# Mutations in a minibinder against Csm2

The target was Csm2 from Phascolarctobacterium, a Cms protein of a CRISPR system. Its mostly helical binding site combined a nonpolar patch with a charged stretch.

Target sequence: MDIIAKAENAIKGIMVKDKFNNNVLLLKTGHIRKFLTSVNLVRDRIEVYKMRSAEPDTLPPDLVAEVKFLKIKLLYLAGREKNIVGPFVEKSGLIEMIDNIGDSTARFTEFAKYVQALGAFHKFYGGKDK

Starting 80-residue minibinder: SRRFLIAGMILFVFGDYGYLDDKDVDDLFDAIRKGDKEAARKLMLDLVDRVKRKLREVDDEDRRALTLRRIREARRAFFS

Predicted complex (target, then binder):
Amino acid sequence: MDIIAKAENAIKGIMVKDKFNNNVLLLKTGHIRKFLTSVNLVRDRIEVYKMRSAEPDTLPPDLVAEVKFLKIKLLYLAGREKNIVGPFVEKSGLIEMIDNIGDSTARFTEFAKYVQALGAFHKFYGGKDK
Amino acid sequence: SRRFLIAGMILFVFGDYGYLDDKDVDDLFDAIRKGDKEAARKLMLDLVDRVKRKLREVDDEDRRALTLRRIREARRAFFS
């Protein structure tokens, strides 16, 4: 519940008014697609790990490294599109959330669900594919 | 609200893997946004069927199993 409200507020918080006073999203799916894909790939690897591991609550070092690399990918995208992706990264709190994952599979799962909610609200509020 | 989260899961998991194109996801979201329950239901069933067909071509057993599980969960949540 809290992460759903947080995701909606983040997307609404990056909307701007056009010259006709309509709310629009400057952020397009193409701006963040590589990040979304990377999160999904890491999630798939973690889900396989959870099914096969005797200690499914704790991520092994190689998966922790992949989670940490998601932060680098996100910061890279924000740097390339500072005026569009920067506000999204700031309002979403994604960097802080990634930093708080550590080796916890539960915290990664919560993070991945938050990313899904961000994607859903982005589409709902008129996000464009390009 | 639950349907929006399921649509986001579809976009996040299936669209980026090439199982669906952007138009398929846009049409589903548009139907949900308009409250057109009949169109949303038909579109969701069409999307599920298309992903299942594309999964027949996937060699990675872990990826196929995970995607099938996610389809069943998404369908169950969407229609419950």

Binder helices 1 and 2 lay against target residues including A117, K123 and F124, while helix 4 faced the target's D44, E47 and R52. All structures and effects on binding were computed by a predictive model, and none was measured. Each design was compared with the baseline, the best sequence up to that point.

## L5→P

L5→P, in helix 1, scored level with the baseline and was not kept. Leucine had packed against target I4 and A117, whereas proline met target F121. New contacts from binder F29 and I32 to target F124 may have offset the losses.

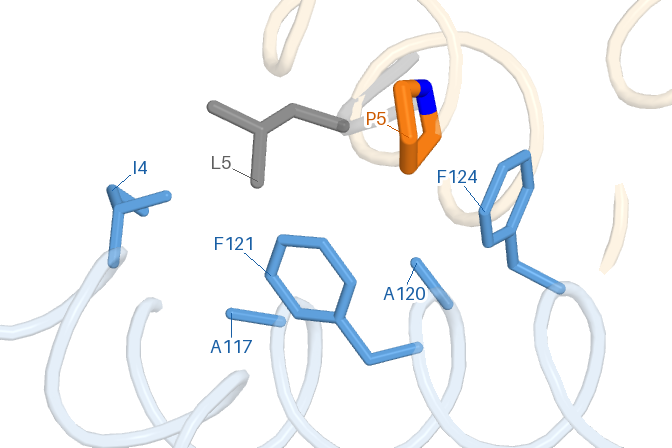
L5→P near target I4, A117 and F121, with the old side chain gray, the new one orange and target residues blue. Dashes in these pictures mark polar contacts in a single prediction; the text follows the consensus of the predictions, so the two can differ.

## V25→I

V25→I, in helix 2, was expected to enhance affinity and was carried forward. Valine had no steady target contact, and the longer isoleucine just reached target K123. Binder R2 also gained a salt bridge to target D2, and L5 shifted onto target F121, so the benefit may have been indirect.

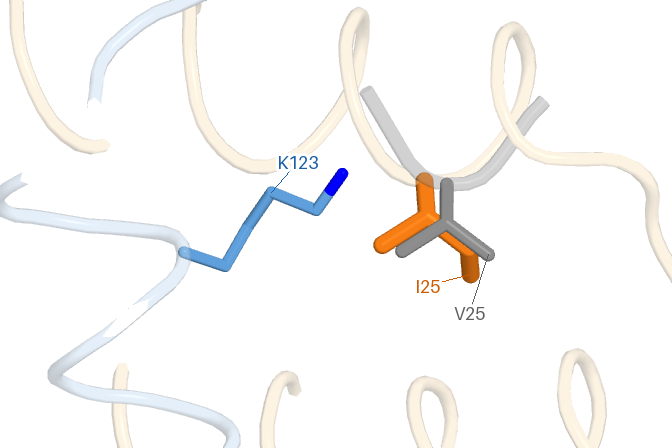
V25→I beside target K123.

## R33→Q

The binder mutation R33→Q was predicted to diminish binding. This helix 2 arginine had packed against target F124 and hydrogen-bonded to its backbone. The shorter glutamine may have lacked the reach to do both, but the model could not place this design reliably.

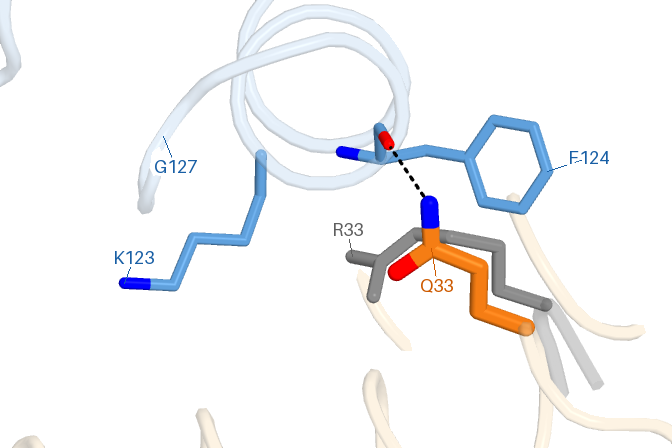
Binder R33→Q near target K123 and F124.

## G15→I

G15→I scored above the baseline and replaced it. Glycine had made no steady contact, and isoleucine only grazed target R33. Binder D16 gained a hydrogen bond to target T37, and binder D22 a salt bridge to target K123. Removing a flexible glycine may have steadied helix 1.

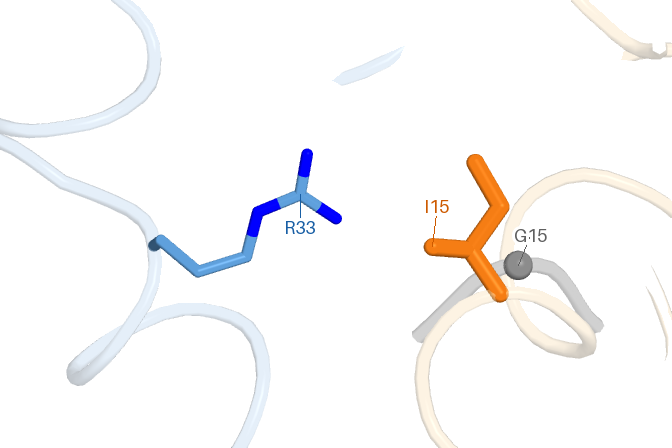
G15→I beside target R33.

## M9→L and F12→L

With M9→L and F12→L, both in helix 1, the design was predicted to bind far more weakly. L9 kept some packing but lost methionine's contacts with target I4 and A117 and its backbone hydrogen bond to target Q116. F12 had lain against target L36, G119 and K123, whereas the smaller leucine found no steady partner. Losing the ring was a plausible cause, although neither mutation was tested alone.

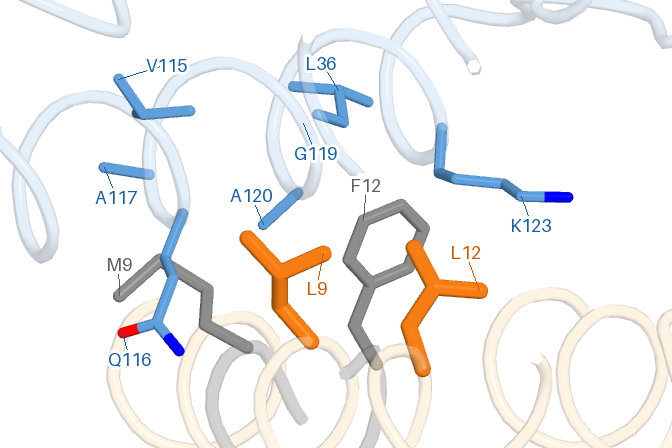
M9→L and F12→L near target L36, Q116, A120 and K123.

## R33→L

The binder mutation R33→L was far inferior by the score. Leucine still packed against target F124, but its side chain could not hydrogen-bond to the backbone, and several helix 1 contacts disappeared. Together with the glutamine result, this suggested that the position needed both arginine's length and its polar tip.

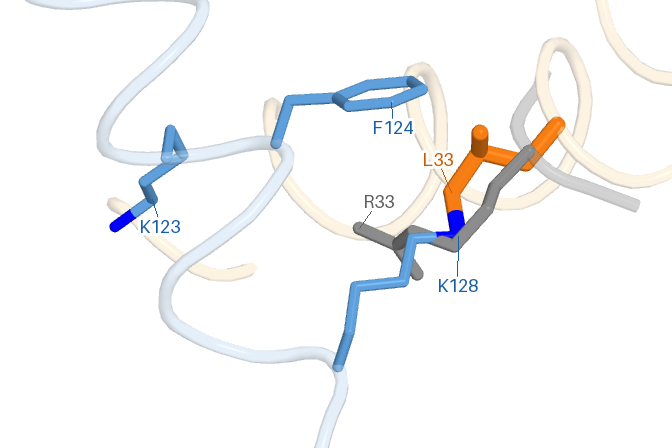
Binder R33→L near target K123 and F124.

## R69→Y

R69→Y, in helix 4, was expected to reduce affinity. Arginine had formed a salt bridge with target E47 and rested against target M51. The uncharged, stiffer tyrosine kept neither contact, which probably accounted for the decline.

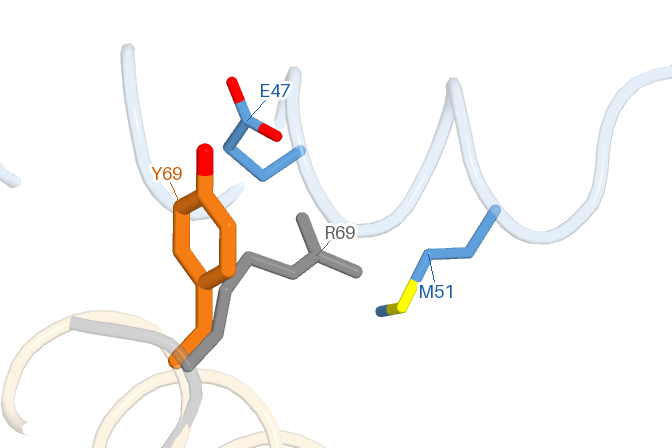
R69→Y near target E47 and M51.

## Y17→L

Y17→L, in helix 1, scored below the baseline. Tyrosine had hydrogen-bonded to target D44, whereas leucine could only pack against it. A hydroxyl appeared to suit this carboxylate better, although the loss of the salt bridge from binder D22 to target K123 may also have contributed.

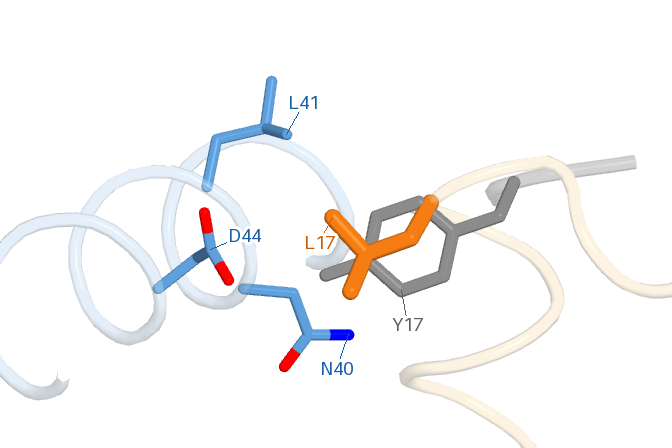
Y17→L near target N40, L41 and D44.

## D62→E

The D62→E design was predicted to bind more weakly. At this helix 4 position, both acids packed against target V48 and formed a salt bridge with target R52. The contacts therefore left the difference unexplained.

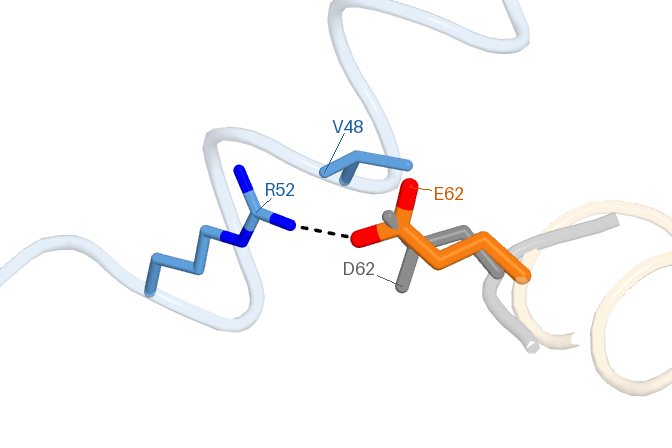
D62→E beside target V48 and R52.

## R2→M

R2→M, at the start of helix 1, was inferior by the score. Arginine had no steady target contact in this baseline, and methionine only brushed target I4. The contacts offered no clear cause, though a positive charge near target D2 may have been useful.

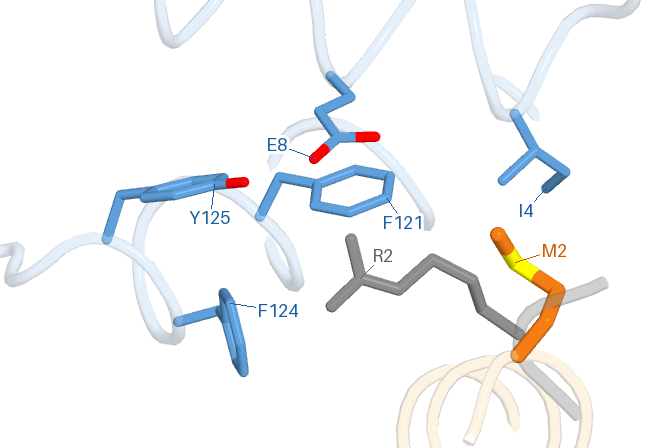
R2→M near target I4, E8 and F121.

## L66→K

L66→K was predicted to diminish binding sharply. This helix 4 leucine had packed against target D44, E47 and M51. Lysine traded that packing for a salt bridge to D44, and binder E73 came close to the like-charged target E47. The new ion pair apparently did not make up for the lost packing.

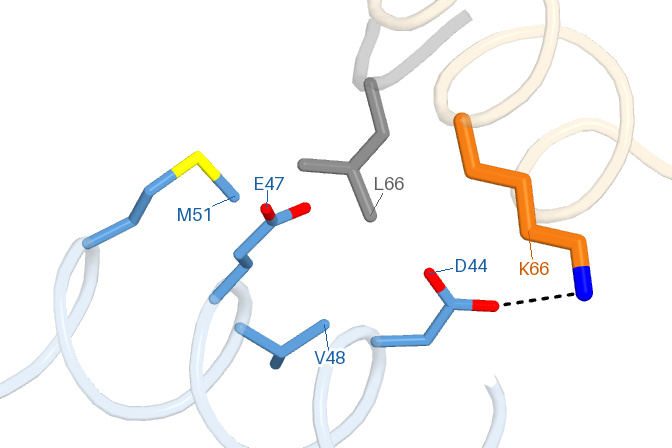
L66→K near target D44, E47 and M51.

## L66→R

L66→R scored far below the baseline. Arginine packed against target D44 and E47 and formed salt bridges with both, but lost target M51, while binder D62 lost its contact with target V48. Both basic residues thus fared poorly beside these acids, perhaps because burying a long, charged side chain cost more than its salt bridges returned.

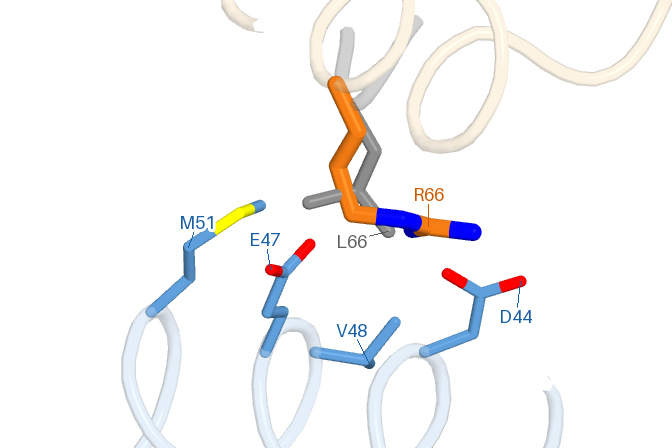
L66→R near target D44, E47 and M51.

## M9→D and F29→I

Combining M9→D with F29→I was expected to reduce affinity greatly. M9 had packed against target I4, Q116, A117 and A120, and F29, in helix 2, against target A120, K123 and F124. No reliable binding geometry emerged. A charge in this largely nonpolar patch, the loss of an aromatic ring, or both could have been responsible.

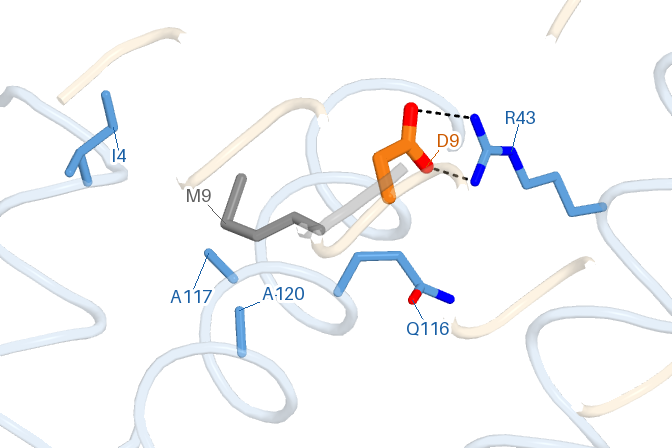
M9→D near target I4, Q116, A117 and A120.

## D16→Q

D16→Q, in helix 1, was predicted to boost binding and entered the baseline. Aspartate had hydrogen-bonded to target T37 and N40, while glutamine bonded to N40 and packed against it. Binder R2 and M9 gained contacts with target I4 and F121, respectively. A longer, neutral amide may have fitted this polar surface more comfortably.

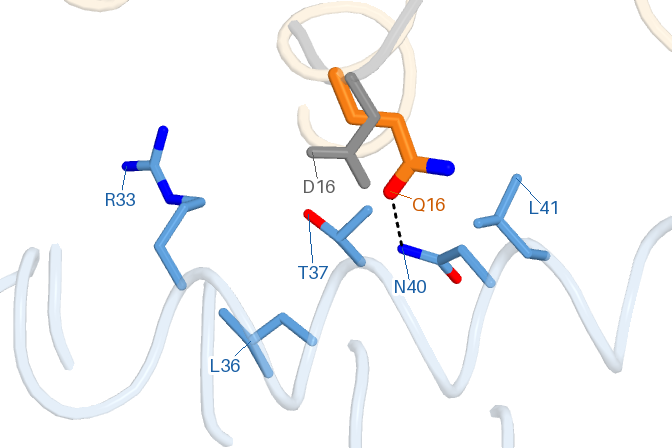
D16→Q near target T37 and N40.

## I10→L

I10→L left predicted binding essentially unchanged and was not retained. Both side chains made only marginal contact with target Q116, consistent with a helix 1 position at the rim of the interface.

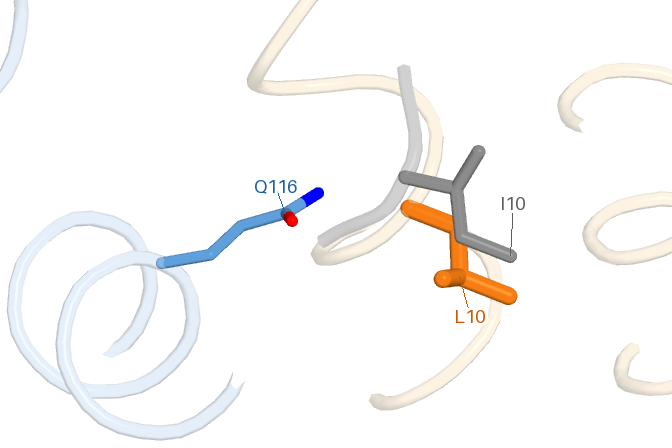
I10→L beside target Q116.

## L5→Y and I15→F

The design carrying L5→Y and I15→F was far inferior by the score. L5 had packed against target F121 and F124, and I15 had by then only lightly touched target K123. The model found no dependable pose. Either new ring might have crowded helix 1 against the target, but their effects could not be separated.

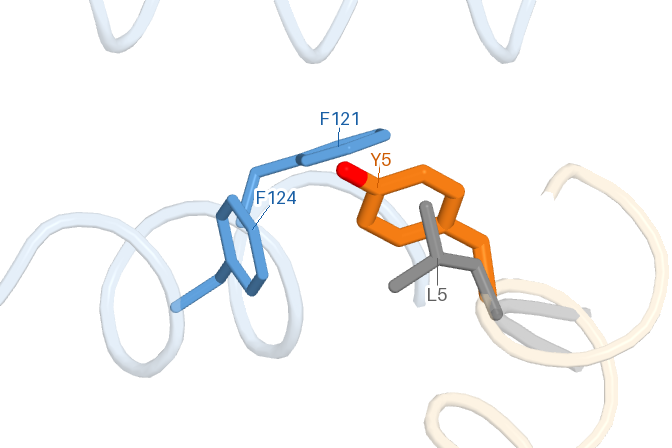
L5→Y beside target F121 and F124.

## M9→V and V13→Q

With M9→V and V13→Q, the design was predicted to bind more tightly, and both mutations were kept. V9 retained packing against target A117, A120 and F121 but gave up target I4 and the backbone hydrogen bond to target Q116. Position 13 exchanged packing against target N40 for a hydrogen bond to target R43. Binder Y17 also gained a hydrogen bond to R43 and packing against target N40 and D44. This richer polar network may have outweighed the losses, which included binder L66's contact with target M51, but neither mutation could be credited alone.

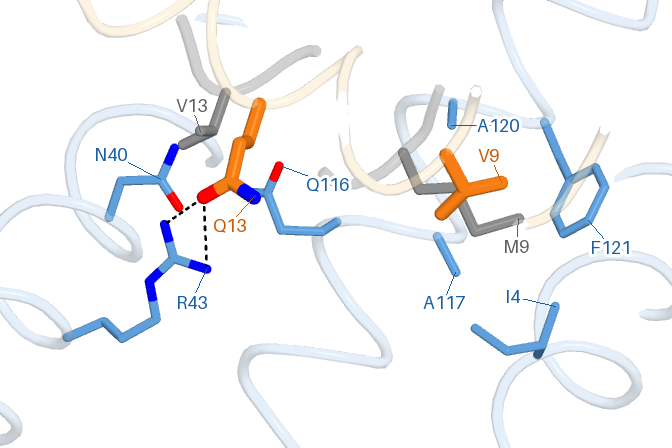
M9→V and V13→Q near target N40, R43, A117, A120 and F121.

## Final design

The best design carried M9→V, V13→Q, G15→I, D16→Q and V25→I. It scored far above the starting sequence, and its interface was predicted with confidence.

Final sequence: SRRFLIAGVILFQFIQYGYLDDKDIDDLFDAIRKGDKEAARKLMLDLVDRVKRKLREVDDEDRRALTLRRIREARRAFFS

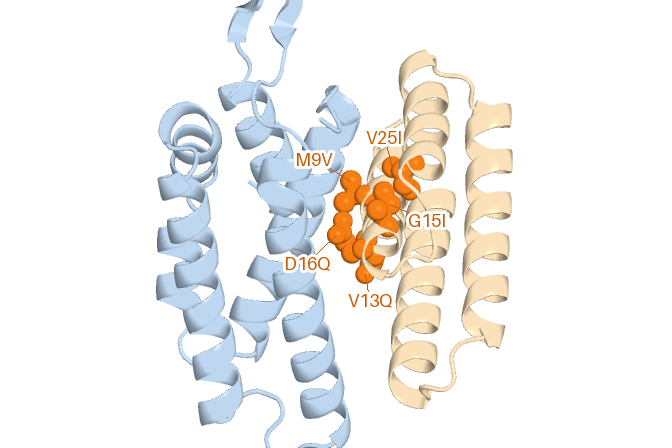
The final complex, with the target pale blue, the binder pale orange and the mutated side chains as orange spheres.

## What the predictions favored

The predictions favored nonpolar coverage of the target surface around A117, A120, F121 and F124. Binder L5, V9, F12 and F29 supplied it, although the evidence for the two phenylalanines came from paired mutations. Arginine at binder position 33 added packing and a backbone hydrogen bond to target F124. Target K123 was surrounded by binder I25 and the acids D22 and D26, and isoleucine was preferred to glycine at binder position 15.

Target T37, N40, R43 and D44 were best matched by neutral hydrogen-bonding side chains, namely binder Q13, Q16 and Y17. In helix 4, the model favored aspartate at 62 opposite target R52, leucine at 66 and arginine at 69, while binder R70 paired with target D44 and E47.

The predictions argued against basic residues at binder position 66, even with acids nearby, and against replacing R2, Y17, R33, D62 or R69 with the residues tried. They also disfavored the paired mutations that removed F12 or F29, and aromatic rings placed at both 5 and 15.